# A nanobody against a LuxR-type helix-turn-helix domain

The target, an HTH luxR-type domain-containing protein from the Terrabacteria group: MKENEYTHKPLLTKREREVFELLVQDKTTKEIASELFISEKTVRNHISNAMQKLGVKGRSQAVVELLRMGELKL

The starting nanobody (VHH): EVQLVESGGGLVQPGGSLRLSCAASGFTITSSDNIGWVRRAPGKGEELVARIYLYVGYTSYADSVKGRFTISADISKNTAYLQMNSLRVEDTAVYYCAKLKPLYIPGRFRVEYWGQGTLVTVSS

The site spans the target's N-terminal strand around E5–H8 and a C-terminal region around E65–K73. The nanobody's CDR3 forms backbone hydrogen bonds to target N4, Y6 and H8, its framework surrounds target Y6, and its CDR2 covers target E65 and M69.

All structures and binding outcomes here are computed predictions, not measurements. Numbering is sequential along each chain and follows no antibody scheme, and every edit is in the binder.

## Candidate 1

P102→A/Y104→G probably makes a worse binder than the start, according to the prediction. Binder P102 rests against target M69 and G70, and binder Y104 against target K73. The edited nanobody cannot be placed reliably, perhaps because CDR3 loses both rigidity and surface. The start remains the running best.

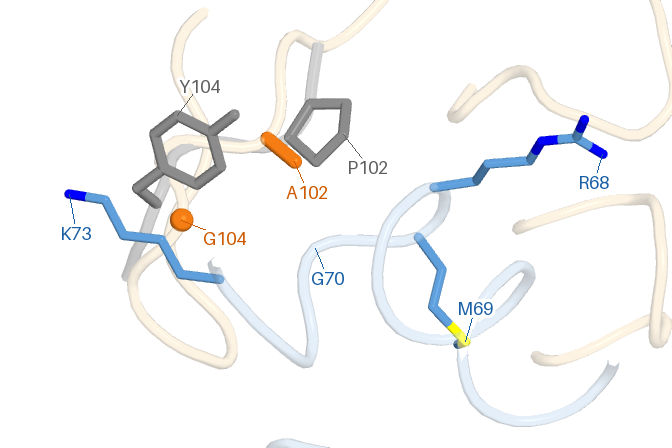
P102→A/Y104→G, with old side chains in gray, new ones in orange, and target R68, M69, G70 and K73 in blue. Each close-up shows one of several predicted models, with close polar atoms joined by dashes; a bond that most other predictions lack is treated as absent in the text.

## Candidate 2

Y53→D/F109→Y is predicted to be detrimental relative to the running best. Binder Y53 hydrogen-bonds to target E65 and lies against M69, while binder F109 pairs its backbone with target Y6. No dependable complex emerges after the edits. An aspartate near the acidic E65 may be repelled, though its effect is not isolated.

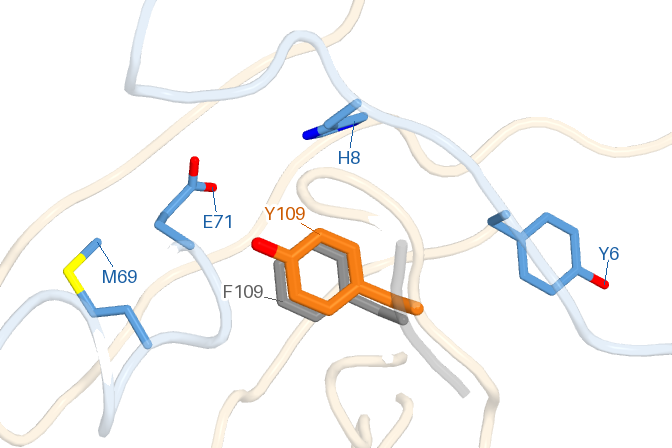
F109→Y with target Y6, H8, M69 and E71.

## Candidate 3

It would seem that S32→G/L54→I leaves predicted affinity higher. Neither position, in CDR1 and CDR2 respectively, touches the target consistently before or after, so direct contacts do not explain the gain. Nearby, binder Y53 adds packing against target E65, possibly through a shift in loop shape. Both edits carry forward.

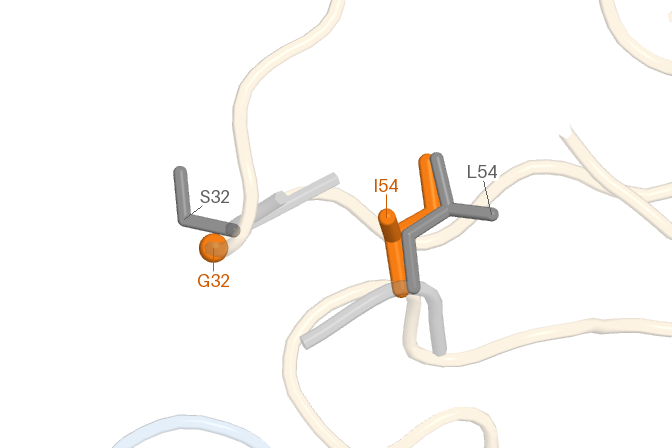
S32→G/L54→I, with no target residue near enough to draw.

## Candidate 4

P106→H/G107→N, compared with the running best, produces tighter modelled binding. In CDR3, the proline sits against target P10, R17 and E71. Histidine keeps R17, reaches target L72 and K73, and hydrogen-bonds to E21. Asparagine retains the glycine's backbone bond to target H8, adds another to G70, and takes over the packing on P10 and E71. The added polar contacts may explain the gain, and both edits are kept.

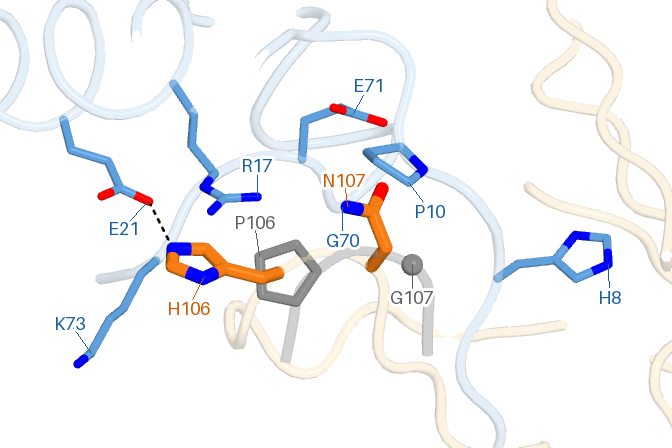
P106→H/G107→N with target H8, P10, R17, E21, G70, E71 and K73.

## Candidate 5

For N34→Q/V56→L/Y104→Q, the computed call is far worse. In the running best, binder N34 bonds to the backbone of target R68, and binder V56 touches target L54. Binder Y104 now lies against target L67 and L74, pairing backbones with the latter. The candidate has no trustworthy placement, and no single edit can be blamed.

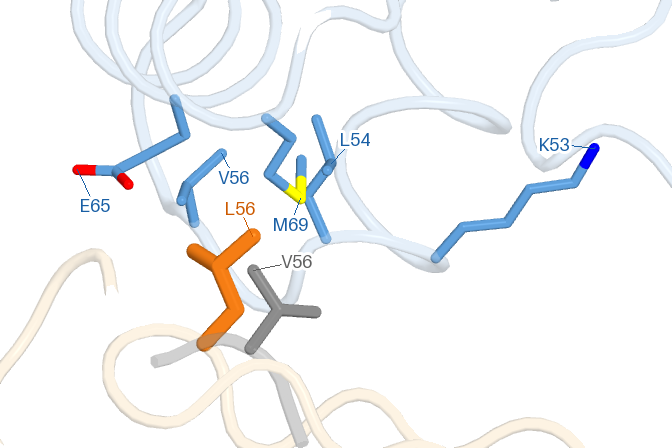
Binder V56→L with target K53, L54, V56, E65 and M69.

## Candidate 6

The model estimates that P102→R/L103→Q greatly diminishes binding. These CDR3 residues originally meet target G70 and E5, respectively. With long, polar replacements the docking becomes uncertain, which suggests that this stretch relies on its shape or its nonpolar surface.

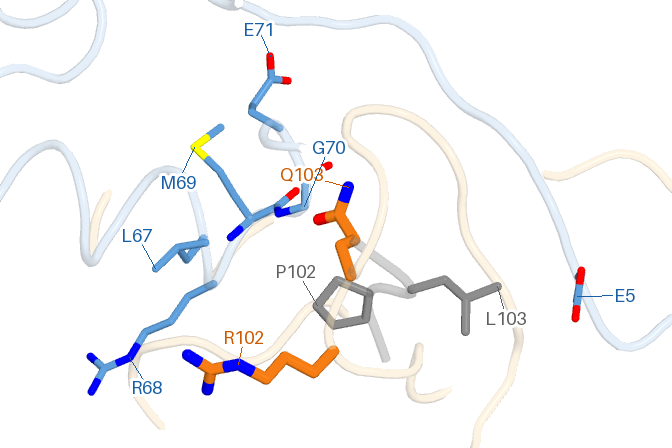
P102→R/L103→Q laid onto the earlier design's pose, with target E5 and L67–E71.

## Candidate 7

Y55→G/R108→L probably gives a better binder, as modelled. Removing the CDR2 ring gives up its packing on target E65. In CDR3, leucine trades a salt bridge with target E5 for simple packing, and binder R110 also comes against E5. An exposed salt bridge can be worth little in water, but either edit could be responsible. Both join the running best.

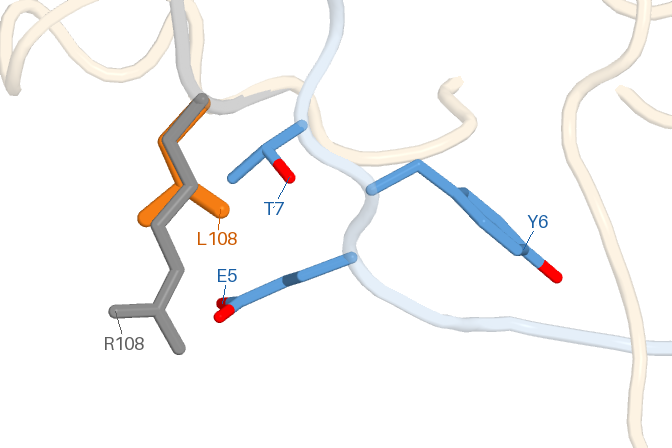
R108→L with target E5, Y6 and T7.

## Candidate 8

A50→S/P102→M/Y104→K is expected to be strongly detrimental to binding. Beforehand, framework A50 only grazes target H8, and binder P102 brushes target L67, R68 and G70, while binder Y104 holds target L67 and L74. The candidate finds no convincing orientation. Since the proline's contacts are so light, its contribution may be conformational.

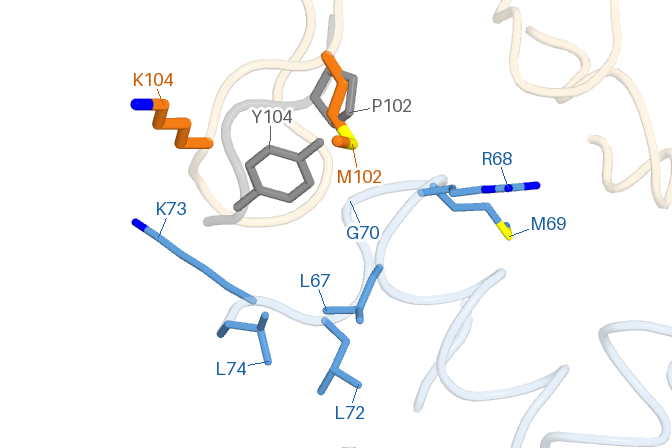
P102→M/Y104→K with target L67–G70 and L72–L74.

## Candidate 9

Y53→F/Y58→E/Y104→Q appears to leave computed affinity far lower. Phenylalanine lacks the hydroxyl through which binder Y53 bonds to target E65. Glutamate puts a charge where binder Y58 covers target L11 and M69 and bonds to the K9 backbone. Glutamine removes the ring beside target L67 and L74. Any of these could explain why the complex is no longer reliably modelled.

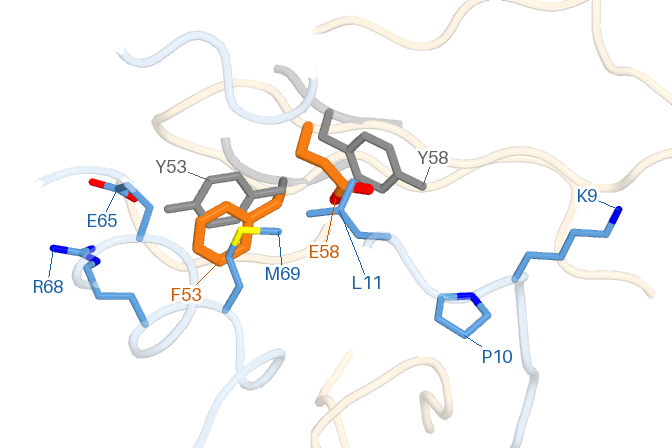
Y53→F/Y58→E with target K9–L11, E65, R68 and M69.

## Candidate 10

H106→D/L108→Y/F109→Y produces much looser predicted binding than the running best. Aspartate forms a salt bridge with target R17 but sits near the like-charged E21, formerly the histidine's hydrogen-bond partner. Binder position 108 shifts from target E5 to T7, and binder Y109 adds a bond to the target M69 backbone. Repulsion, along with lost bonds to the backbones of target K9 and L74, may outweigh these additions.

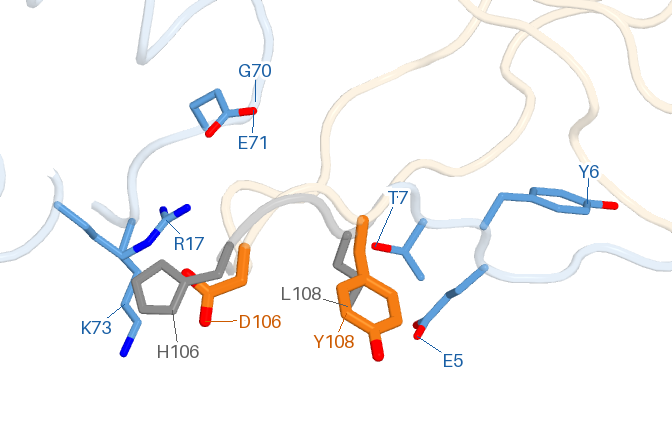
H106→D/L108→Y with target E5–T7, R17, G70, E71 and K73.

## Candidate 11

R51→S/L103→F draws a prediction of far worse binding. Binder R51, in CDR2, donates a hydrogen bond to the backbone of target M69, and binder L103 rests on target E5. Serine is probably too short for that bond, and phenylalanine may fit poorly, but the candidate's placement is too uncertain to tell.

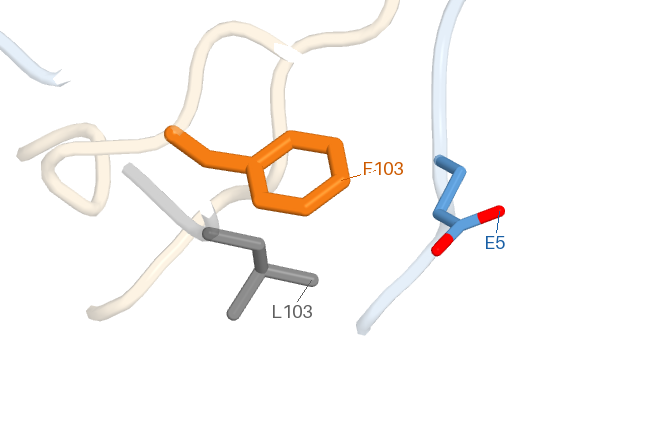
L103→F with target E5.

## Candidate 12

By the model's estimate, Y104→G/H106→P/L108→R diminishes binding. Glycine gives up target L67 and L74 and only skims K73. Proline loses the histidine's bond to target E21 and scarcely reaches R17. Arginine restores the salt bridge with target E5, which apparently does not make up for the contacts CDR3 has shed.

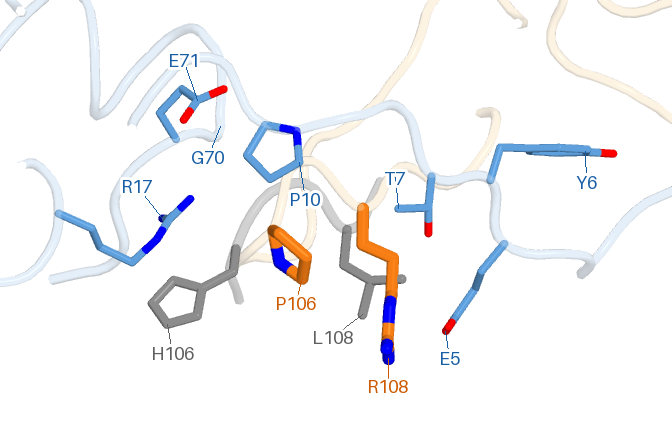
H106→P/L108→R with target E5–T7, P10, R17, G70 and E71.

## Candidate 13

G32→Q/A50→N/P102→L is, by prediction, probably a far worse binder. The original residues make only glancing contact, with target R68, H8 and the L67–G70 region respectively. Each replacement is larger, and no credible arrangement results. Crowding or altered loop geometry are plausible causes.

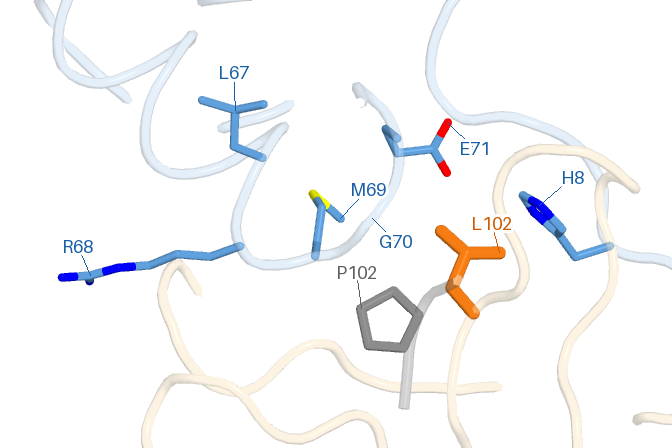
P102→L with target H8 and L67–E71.

## Candidate 14

Y58→T/L108→W is predicted to be highly detrimental relative to the running best. Threonine keeps contact with target M69 but loses L11 and the bond to the K9 backbone. Tryptophan extends from target E5 across Y6 and T7, while binder Y104 loses its backbone bond to target L74. Wider coverage of the strand seems not to repay these losses.

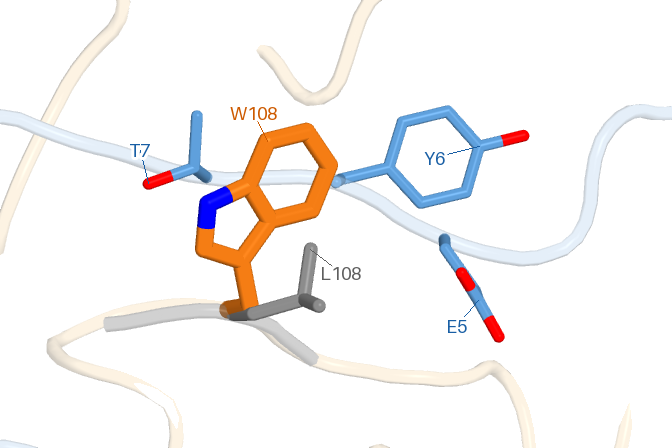
L108→W with target E5, Y6 and T7.

## Candidate 15

It would seem that G32→S/N34→S leaves modelled affinity much lower. Both CDR1 residues face target R68, the glycine loosely and the asparagine through a hydrogen bond to its backbone. The edited binder has no well-defined position on the target. A shorter side chain at 34 may miss that bond, and serine at 32 may restrict the loop.

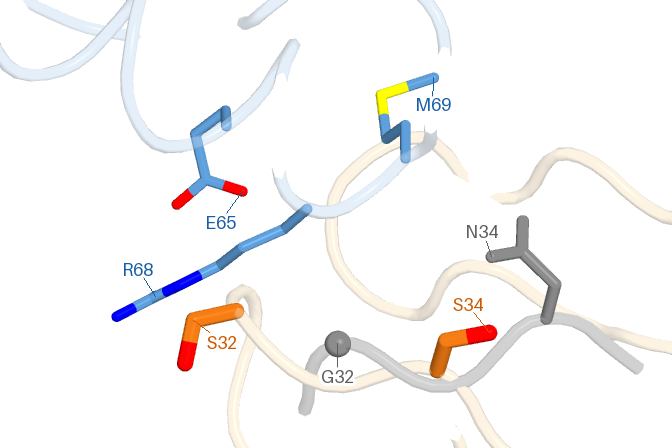
G32→S/N34→S with target E65, R68 and M69.

## Candidate 16

Y104→N/N107→F/L108→F produces far looser computed binding. Binder position 104 exchanges target L67 and L74 for a bond from its backbone to target K73. Binder F107 lies against target P10 and R17 and keeps the G70 bond, but its backbone bonds to T7 instead of H8. Binder position 108 moves from target E5 to T7. The pairing along the strand appears disturbed.

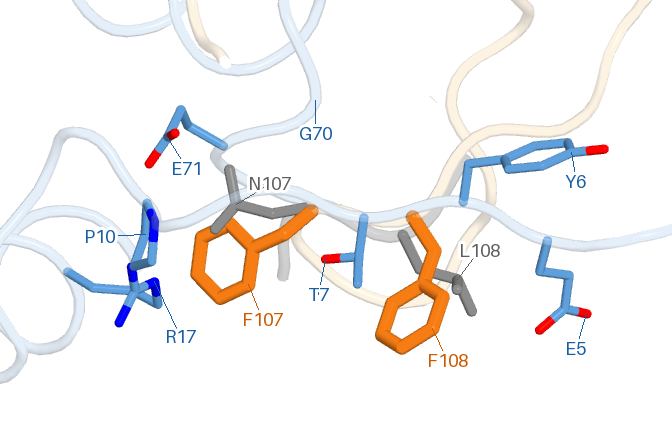
N107→F/L108→F with target E5–T7, P10, R17, G70 and E71.

## Candidate 17

The model estimates that Y104→G/H106→P/N107→G boosts binding. The loop releases target L67, L74 and E21, but proline now settles against target P10, R17 and E71, and binder G107 keeps the backbone bond to target H8. Elsewhere, the backbone of binder S31 gains a bond to target R68. All three edits carry forward.

Candidate 12 shares the first two edits but has N107 and R108. Glycine may free the space beside target P10 and E71 for proline, although the difference at 108 could also matter.

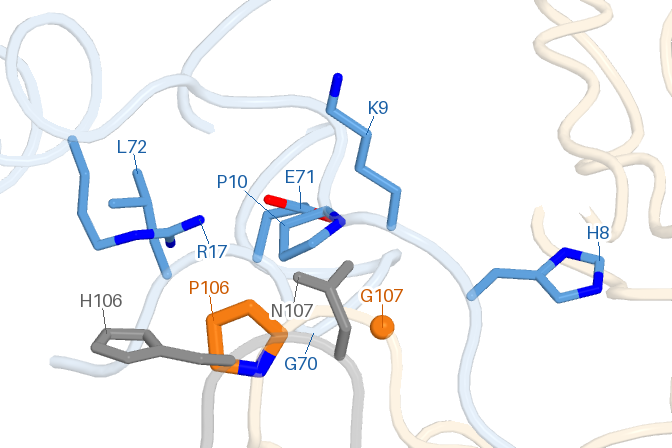
H106→P/N107→G with target H8–P10, R17 and G70–L72.

## Candidate 18

For V56→L/G104→D/P106→Q, the predicted call is worse. Leucine keeps target E65 and adds target L54, while aspartate, like glycine, only brushes target K73. Glutamine preserves the proline's packing and adds hydrogen bonds to target R17, E71 and the L12 backbone. Binder P102 slips from target M69 to G70, but the contacts do not clearly explain the decline.

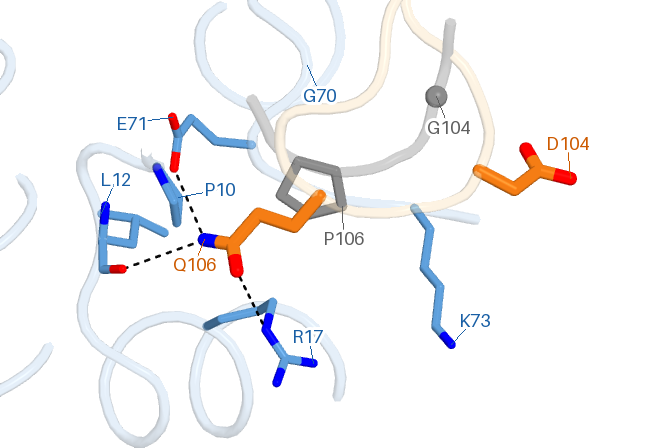
G104→D/P106→Q with target P10, L12, R17, G70, E71 and K73.

## What the predictions favor

The best design overall is candidate 17: EVQLVESGGGLVQPGGSLRLSCAASGFTITSGDNIGWVRRAPGKGEELVARIYIGVGYTSYADSVKGRFTISADISKNTAYLQMNSLRVEDTAVYYCAKLKPLGIPGLFRVEYWGQGTLVTVSS

It differs from the start by S32→G/L54→I/Y55→G/Y104→G/R108→L and is predicted to bind far better, with a confidently modelled interface.

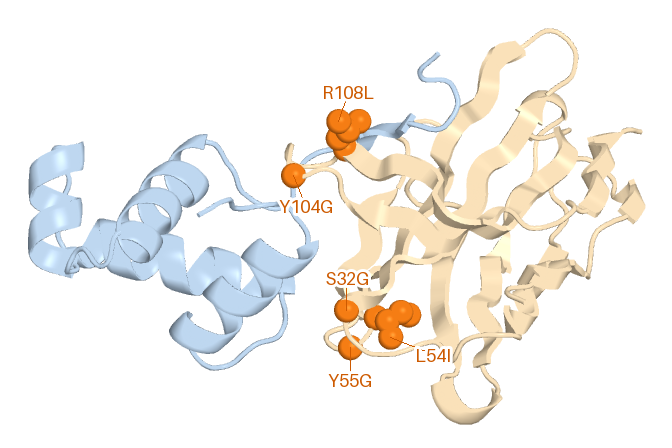
The final complex, with the target in pale blue, the binder in pale orange, and side chains that differ from the start as orange spheres.

The predictions favor a CDR3 that pairs with the target's N-terminal strand, joining the backbones of binder G107, F109 and V111 to target H8, Y6 and N4. Framework V38, E46, L48 and W114 enclose target Y6, and binder S60 bonds to target H8. In CDR2, tyrosines at 53 and 58 supply rings against target M69, with the former's hydroxyl reaching target E65.

Within CDR3, the favored side chains are proline at 102 and leucine at 103 and 108. Positions 106 and 107 seem best chosen together: histidine with asparagine does well alongside Y104, and proline with glycine does better alongside G104.

The predictions disfavor candidates that replace binder N34, A50, R51, Y53, Y58, P102 or L103, place an aromatic ring at 108, or bring aspartate near target E21 or E65. Each such edit comes with others, so these cautions are inferences. Extra hydrogen bonds alone do not ensure better predicted binding, and keeping the strand pairing and loop fit appears to matter more.